# Minibinder design against a Streptococcus calcineurin-like phosphoesterase domain-containing protein

Target sequence: MKTLLVGDLHLKSQLILPIVDNVIKDNNVKRVILLGDYVDFPGQTNNINLYARDLTFLFSWKKNMEANGLEVINIIGNHDADYLINFVSQYSVENIEVFFAIKEQLKELGLQVAYQLNDFLISHAGYTTLFNPEPWHFEKITSRHLHKLEELADSIGTKRGGLFETGSPLWADLSELKEKQT

Starting binder: MKVDIEEVLKAIFSGFVTIDYLASNGEDIYVITFRGEKADYLFSLLSDEQWDEVYEEFRKRFR

Modelled complex:
């Protein structure tokens, strides 16, 4: 099985996903895992049209991939979580009506904290020894998960500007990911 | 502050993403990562209209 992982999009889906399409075709990819942070880009917080067009493009792209038999997994990033838990950050869209519209779009996209790919535990920032996978991490996030999502969002590692232990980045050595599985 | 669209497109096509390959037992894993600090800076300066212009020109050239 061939799987493609796609890093942070940050409102650049219209540029990145055409490149993804070529990789899918050239390598006969059957599963795509988007690693989160679909929204927010510094300097564009007032560009509500960019938010709308880029998310519309992402949704259309996802539906087309699934219609062609590809599995598409959406991992939640910290920027996306902010919208789900109603936390307006300095990087969030500067329009409250648009903020809530984006929140609803992200809920409809179907986000989850983690995905288990054989020996690999895949998440936005990676799992560390401080952080253990729980069953709800592998489910689509709904309203009943919001309290746990808030707790997770507050656990920011130093790599993301927090004070907690930095997680192993997903792009780190594969042996580090397998250690978390055993 | 007026951004030169050709500079933006040049930054995009000079490798703003990388593709890596990871082998695993029974899984072939490909990874696409965005790596465009120069492109990110230029994107941060784009107006709504310039964003549209960049995308349209990108589509023409990327085929």
């Amino acid at each position: 099985m061939k799987t493609l992982l796609v890093g942070d999009l940050h409102l650049k889906s219209q540029l990145i996903l055409p490149i993804v399409d070529n990789v899918i075709k050239d390598n006969n990819v059957k599963r795509v895992i988007l690693l989160g942070d679909y929204v927010d880009f510094p300097g564009q917080t007032n560009n509500i049209n960019l938010y709308a067009r880029d998310l519309t493009f992402l949704f259309s792209w996802k539906k087309n991939m699934e219609a062609n038999g590809l599995e598409v997994i959406n991992i939640i990033g910290n920027h996306d979580a902010d919208y789900l838990i109603n936390f307006v950050s300095q990087y969030s869209v500067e329009n409250i009506e648009v903020f809530f519209a984006i929140k609803e779009q992200l809920k409809e996209l179907g986000l989850q904290v983690a995905y288990q790919l054989n020996d690999f535990l895949i998440s936005h920032a990676g799992y560390t020894t401080l952080f253990n996978p729980e069953p709800w991490h592998f489910e689509k996030i709904t309203s009943r998960h919001l309290h746990k999502l808030e707790e997770l969002a507050d656990s920011i590692g130093t790599k993301r500007g927090g004070l907690f232990e930095t997680g192993s980045p997903l792009w780190a050595d594969l042996s580090e990911l397998k250690e978390k599985q055993t | 502050m007026k951004v030169d669209i050709e500079e933006v497109l040049k930054a995009i096509f000079s490798g703003f993403v990388t593709i890596d390959y990871l082998a695993s037992n029974g899984e072939d894993i490909y990874v696409i990562t965005f790596r465009g600090e120069k492109a990110d800076y230029l994107f941060s300066l784009l107006s709504d209209e310039q964003w549209d212009e960049v995308y349209e020109e990108f589509r023409k050239r990327f085929r």

None of these binders was made or assayed, so every structure and binding effect is a prediction.

## The paired strand and the helical face

Trial 1 was p.Tyr30Phe/p.Asp52Glu. Binder Tyr30 paired with the backbone of target Thr3 and Leu5, lay against Lys2 and Leu4, and hydrogen-bonded to Asn27; binder Asp52 formed a salt bridge with target Arg53. Here the replacements raised predicted binding, and the variant became the parent sequence. Phe30 lost only the Asn27 hydrogen bond, while the longer Glu52 kept the bridge and also packed against Arg53. Either could explain the gain.

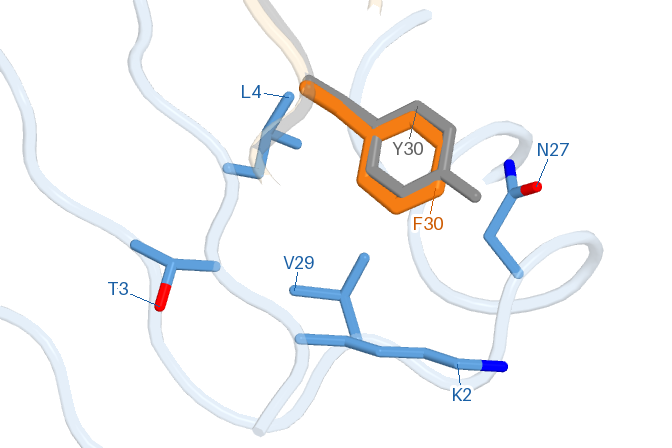
p.Tyr30Phe near target Lys2, Leu4 and Asn27, with the old side chain gray, the new one orange and target residues blue. Here and below, any dashes link polar atoms that lie close in one sampled model; the description keeps to bonds found in a majority of the models.

Trial 2, p.Phe43Met, changed a second-helix ring that touched target Lys12, Leu15 and Phe41. In simulations of the complex, the variant was predicted to bind more favorably than the parent sequence, which it replaced. Met43 retained Leu15, Phe41 and a backbone hydrogen bond to Gln44, and binder Trp51 now reached target Phe41. A flexible chain may have let this hydrophobic cluster settle better.

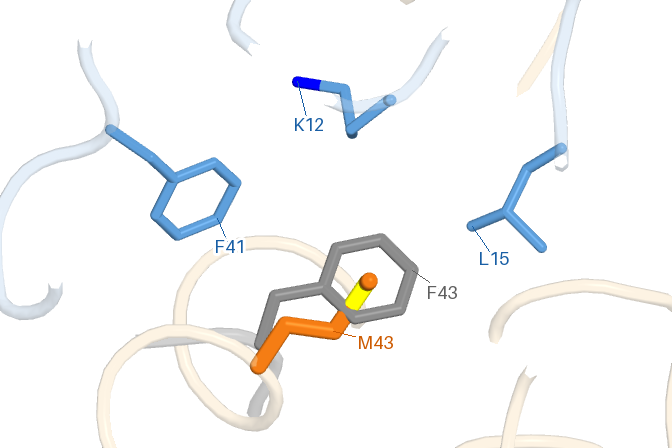
p.Phe43Met beside target Lys12, Leu15 and Phe41.

Trial 3 combined p.Phe30Leu/p.Ile32Phe/p.Phe58Ser. Phe30 covered target Lys2, Leu4, Asn27 and Val29; Ile32 met Leu4, Val20 and Val23; Phe58 rested on Leu15 and Pro18. In silico, affinity declined sharply relative to the parent sequence. Backbone pairing survived, but Leu30 covered less, Phe32 shifted toward target Ile16 and Ile19, and Ser58 only grazed Leu15. Lost nonpolar packing probably contributed.

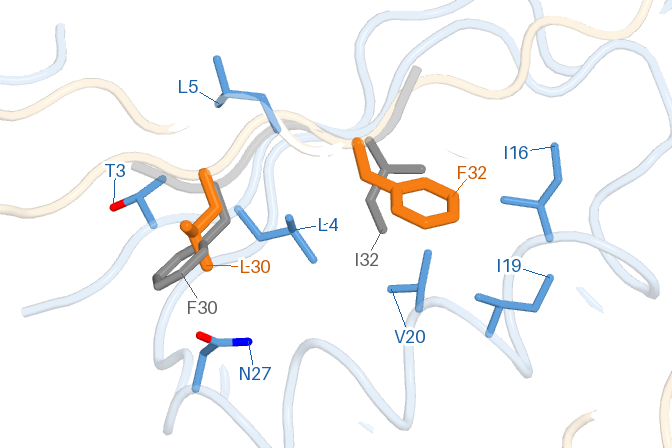
p.Ile32Phe and p.Phe30Leu near target Leu4, Ile16, Ile19 and Asn27.

Trial 4 was p.Phe30Leu/p.Leu45His/p.Trp51Lys. Besides the strand's Phe30, it changed Leu45, which brushed target Gln44, and Trp51, which lay against Phe41, Gln44 and Leu50. Here predicted binding fell steeply. The complex could not be modelled reliably, so the new contacts were unknown. Putting a charge into Trp51's largely hydrophobic site was one plausible cause.

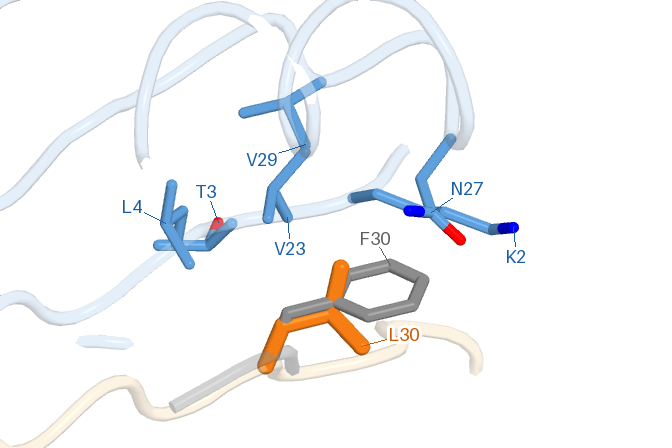
p.Phe30Leu with target Lys2, Leu4, Asn27 and Val29.

Trial 5, p.Tyr55Val, replaced a third-helix residue that hydrogen-bonded to the target's Leu11 backbone and touched Gln14, Leu15 and Leu50. The variant was modelled as binding about as favorably as the parent sequence, which stayed. Val55 reached only Gln14, suggesting that the tyrosine's other contacts added little.

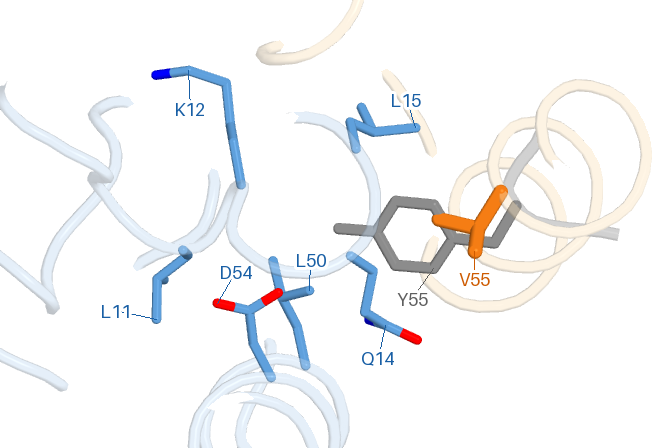
p.Tyr55Val near target Leu11, Gln14, Leu15 and Leu50.

Trial 6 was p.Phe30Met/p.Ile32Phe/p.Leu46Val. Phe30 and Ile32 both packed against target Leu4, and Leu46 made a backbone hydrogen bond to Gln44. In silico, affinity dropped far below that of the parent sequence. Val46 kept its bond, but neither Met30 nor Phe32 reached Leu4. As in trial 3, binder Phe16 lost target Leu15 and Val17 lost Ile19, so a bulky ring at 32 may have crowded its neighbors.

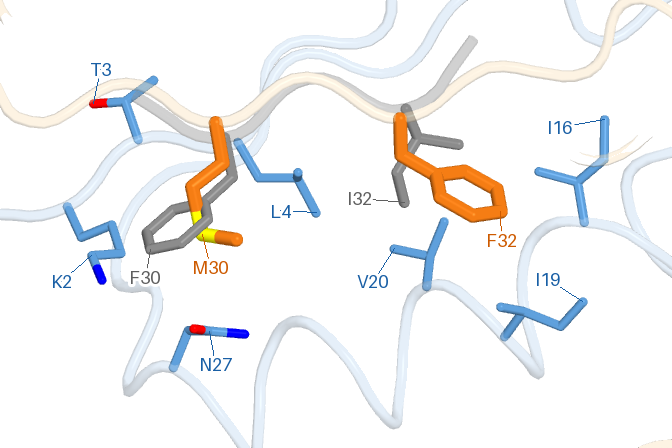
p.Ile32Phe and p.Phe30Met near target Leu4, Ile16, Ile19 and Val20.

Trial 7 was p.Tyr21Phe/p.Asp40Arg. Tyr21 had no persistent target contact, while Asp40 formed a salt bridge with target Lys12 and touched Phe41. Here predicted binding held steady, and the parent sequence was retained. Phe21 likewise made no lasting contact, and Arg40 kept only Phe41. The bridge appeared dispensable, perhaps because water competes for such charges.

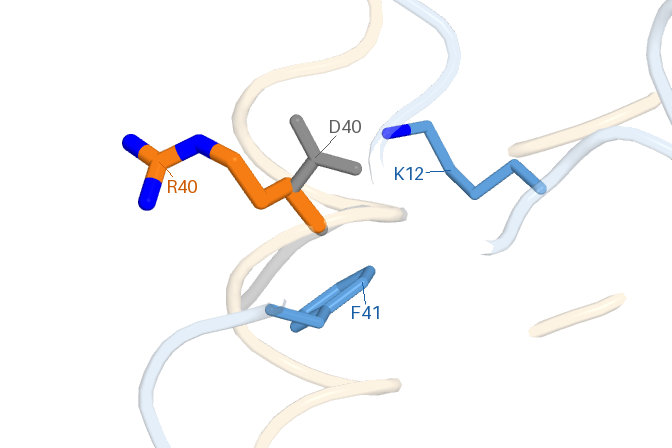
p.Asp40Arg beside target Lys12 and Phe41.

## The strands and the target's Phe120 patch

Trial 8 combined p.Leu22Pro/p.Phe30Asn/p.Tyr55Glu. Leu22 touched target Phe120 and Gln181, Phe30 lay across Lys2 and Leu4, and Tyr55 met Gln14, Leu15 and Leu50. In simulations, the variant was predicted to bind less favorably than the parent sequence. Pro22, a poor strand former, lost its contacts, and Asn30 kept only backbone pairing. Glu55 hydrogen-bonded to target Gln14 and bridged to Arg53, though close to the like-charged Asp54. The strand losses probably outweighed these additions.

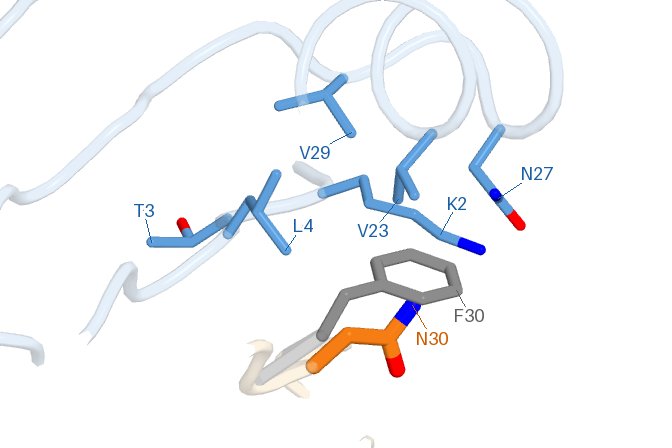
p.Phe30Asn near target Lys2, Leu4, Asn27 and Val29.

Trial 9 was p.Leu22Thr/p.Phe30Val/p.Asp48Ser. It revisited the residues on target Phe120 and Leu4, together with Asp48, which touched Asn47, hydrogen-bonded to Asn49 and bridged to Arg53. In silico, affinity declined greatly relative to the parent sequence. Thr22 had no lasting contact, Val30 fell short of target Asn27 and Val29, and Ser48 kept only Asn47. Each smaller side chain gave something up, so the loss may have been shared.

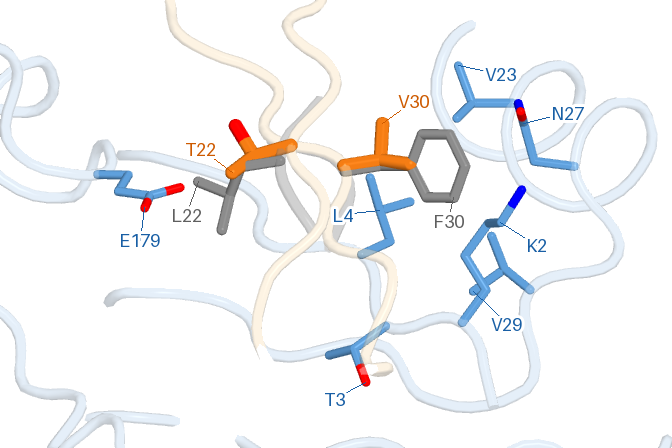
p.Phe30Val and p.Leu22Thr with target Lys2, Leu4, Asn27 and Glu179.

Trial 10, p.Ile29Val, shortened a paired-strand residue nestled against target Leu5, Leu117 and Phe120. Here the replacement lowered predicted binding. Val29 touched only Leu5, suggesting that isoleucine's extra carbon was needed to span this hydrophobic patch.

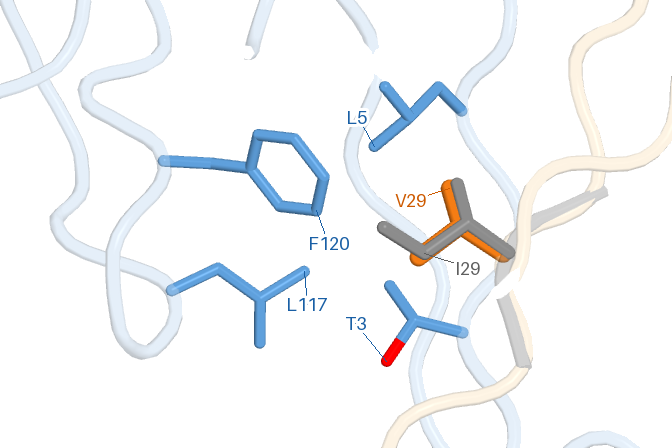
p.Ile29Val facing target Leu5, Leu117 and Phe120.

## The rim and the target's Leu15–Ile19 surface

Trial 11 was p.Glu27Asn/p.Phe62Arg. Glu27 touched target Leu117 and hydrogen-bonded to Asn118; Phe62, near the binder's C-terminus, covered Pro18 and Ile19. In the modelled complex, the variant's predicted binding was far less favorable than the parent sequence's. Asn27 kept the hydrogen bond but lost Leu117, and Arg62 retained only Pro18. Binder Phe58 also left target Pro18, and Asp28 unpaired from Met1. Arginine probably suited this nonpolar surface poorly, though its effect was not isolated.

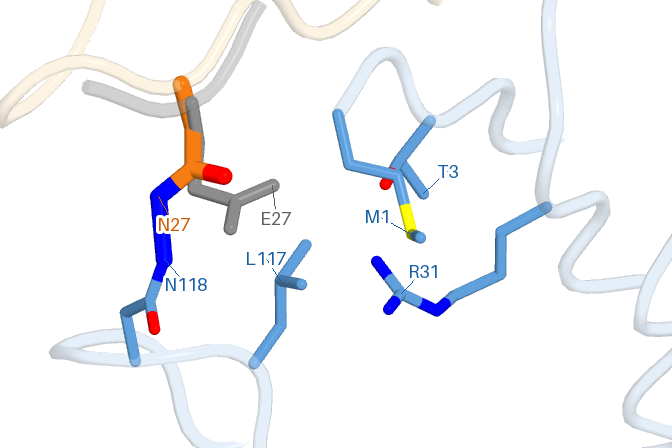
p.Glu27Asn near target Arg31, Leu117 and Asn118.

Trial 12 was p.Tyr21Lys/p.Ser44Asp. Tyr21 lacked a stable target contact, and Ser44 made a backbone hydrogen bond to target Gln44. In silico, affinity fell well below that of the parent sequence. Lys21 stayed off the target, while Asp44 exchanged the bond for packing against Phe41 and Gly43. Binder Ile32 lost target Val23, and Asp40 lost Phe41. These shifts did not clearly explain so large a drop.

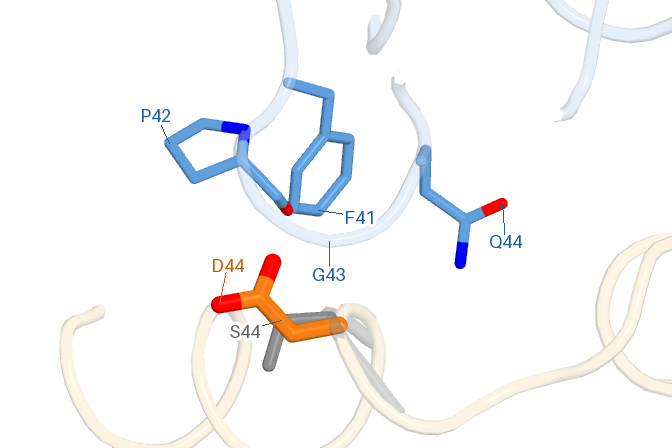
p.Ser44Asp beside target Phe41, Gly43 and Gln44.

Trial 13, p.Phe58Met, replaced the third-helix ring lying on target Leu15 and Pro18. Here the replacement greatly lowered predicted binding. Met58 lost Pro18, and binder Phe16 lost target Leu15. Hydrophobicity alone seemed insufficient, probably because a broad, flat ring stacks well against proline.

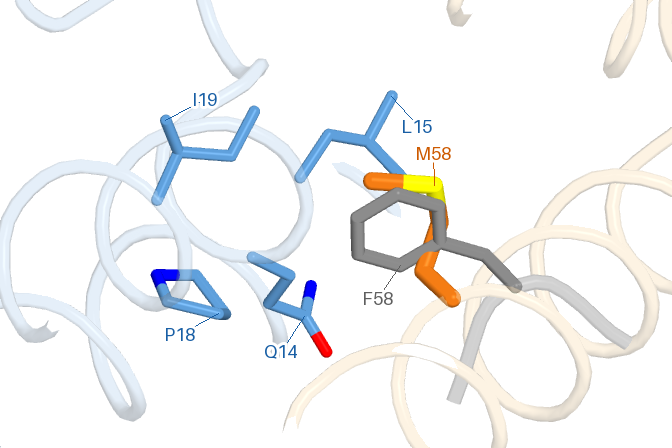
p.Phe58Met over target Leu15 and Pro18.

Trial 14 combined p.Phe16Lys/p.Ile29Met/p.Phe62Gln. Phe16 touched target Leu15 and Ile16, Ile29 spanned Leu5, Leu117 and Phe120, and Phe62 covered Pro18 and Ile19. In simulations, the variant was predicted to bind much less favorably than the parent sequence. Lys16 disengaged, Met29 lost Leu5, and Gln62 merely skimmed Ile19 and Asn22. Binder Ile32 also unpaired from target Gly7. Stripping aromatic cover from the target helix likely contributed.

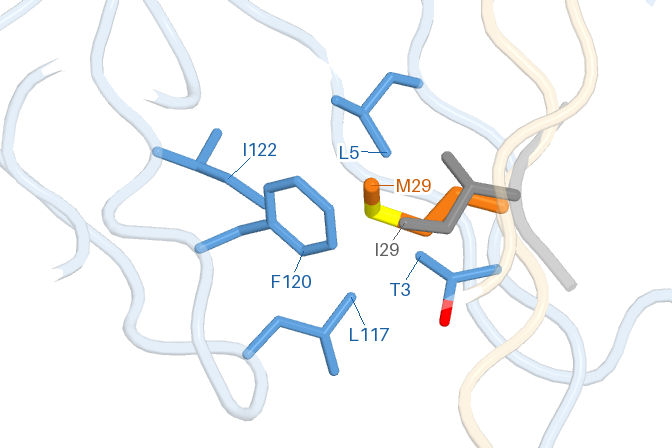
p.Ile29Met near target Leu5, Leu117 and Phe120.

Trial 15, p.Tyr21Asn, changed a first-strand residue with no consistent target contact. In silico, affinity declined relative to the parent sequence. Asn21 made no steady contact either, so the interface offered no explanation. Since the Phe21 variant held up and the Lys21 variant did not, a ring here may have supported the binder's own fold.

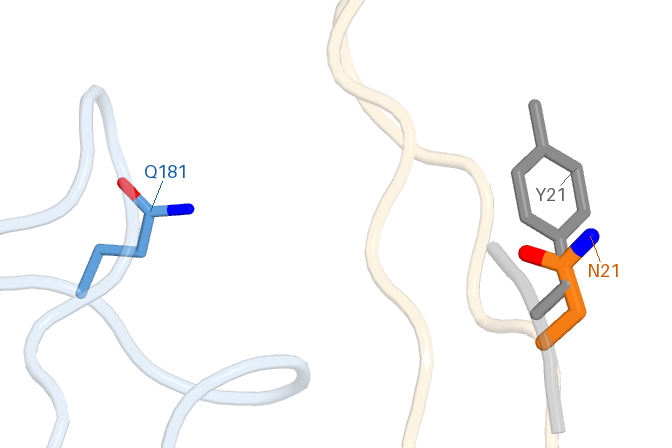
p.Tyr21Asn with target Gln181.

## The end of the paired strand and the flanking helices

Trial 16 was p.Phe34Pro/p.Asp40Glu/p.Tyr55Glu. Phe34 only brushed target Asp8 and Ile16, Asp40 bridged to Lys12, and Tyr55 contacted Leu11, Gln14, Leu15 and Leu50. Here the replacements raised predicted binding, giving a new parent sequence. Pro34 fitted against target Gly7 and Ile16, and Glu40 preserved the bridge. Glu55 hydrogen-bonded to Gln14 and, despite nearby Asp54, bridged to Arg53, which binder Asp48 released. A snugger strand end or the new polar contacts could have helped, but no replacement was tested alone.

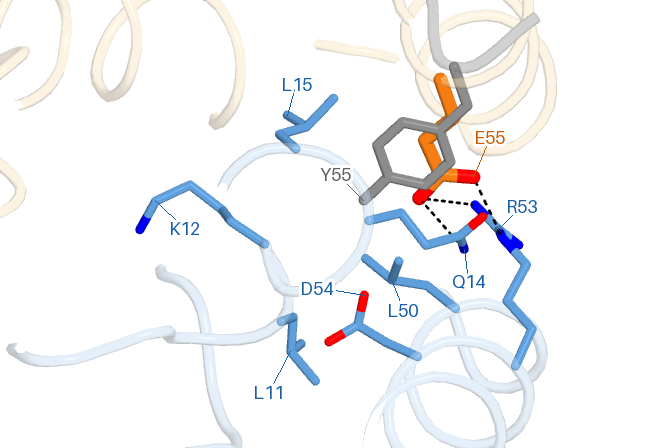
p.Tyr55Glu near target Gln14, Arg53 and Asp54.

Trial 17, p.Arg63Gln, changed the terminal residue, which scarcely reached target Asn22. The variant was computed to bind about as favorably as the parent sequence and was not carried forward. Gln63 was equally peripheral, so the charge probably mattered little.

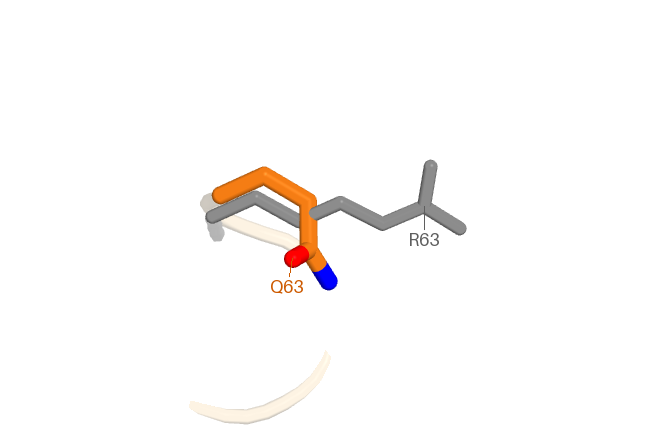
p.Arg63Gln, with no target residue close enough to draw.

Trial 18 was p.Ile32Leu/p.Glu40Leu/p.Phe62Tyr. Ile32 packed against target Leu4, Ile19, Val20 and Val23, Glu40 bridged to Lys12, and Phe62 lay on Pro18, Ile19 and Asn22. In silico, affinity declined relative to the parent sequence. Leu32 kept its backbone pairing but packed only on Val20. Leu40 traded the bridge for nonpolar contacts, including target Phe164, and Tyr62 added a hydrogen bond to Asn22. Leucine's different branching at 32 was a likely, though unisolated, cause.

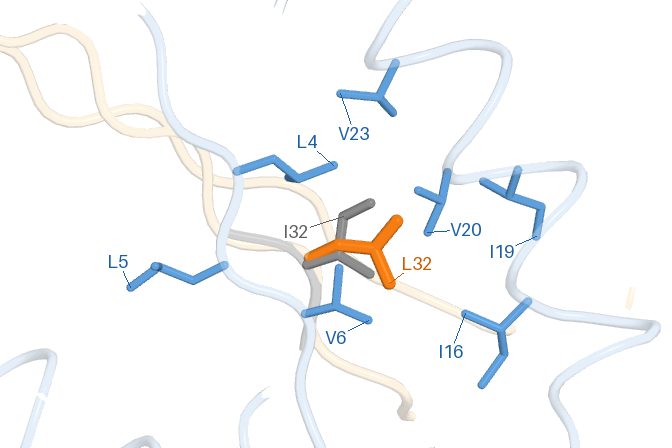
p.Ile32Leu among target Leu4, Ile19, Val20 and Val23.

## What the target wants from a binder

The best design came from trial 16 and carried p.Tyr30Phe/p.Phe34Pro/p.Asp40Glu/p.Phe43Met/p.Asp52Glu/p.Tyr55Glu. Its interface was confidently modelled, and its predicted binding far exceeded the starting binder's.

Final sequence: MKVDIEEVLKAIFSGFVTIDYLASNGEDIFVITPRGEKAEYLMSLLSDEQWEEVEEEFRKRFR

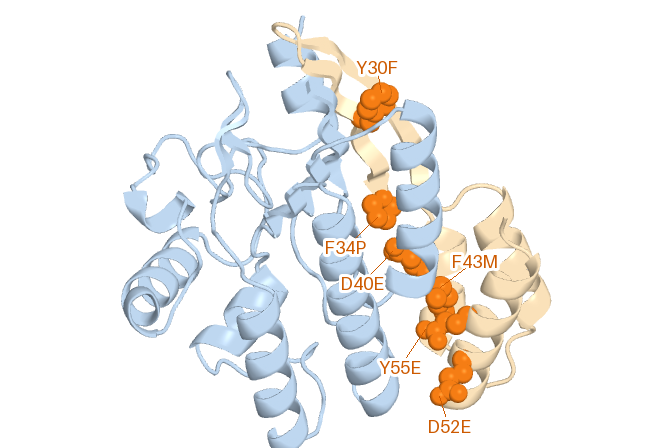
The final complex, with the target pale blue, the binder pale orange and side chains that differ from the start as orange spheres.

The predictions favored a binder strand whose residues 28, 30 and 32 paired with the target backbone from Met1 to Gly7, backed by well-fitted hydrophobic side chains. Ile29 suited the target's Leu5, Leu117 and Phe120 patch. An aromatic at 30 and isoleucine at 32 also looked preferable, although they were changed only in combinations.

The target's Leu15–Ile19 surface favored aromatic cover, most clearly from binder Phe58 and probably from Phe16 and Phe62. Beside target Phe41, methionine at 43 did better than phenylalanine, with Trp51 packed nearby. Pro34 and glutamates facing target Lys12 and Arg53 belonged to improved designs, but their individual value remained unresolved, and positions 40, 55 and 63 tolerated quite different side chains.

The predictions argued against shortening Ile29, removing the ring at 58, or putting small or polar residues on the hydrophobic patches. They also favored keeping an aromatic at 21, even though it made no steady contact with the target.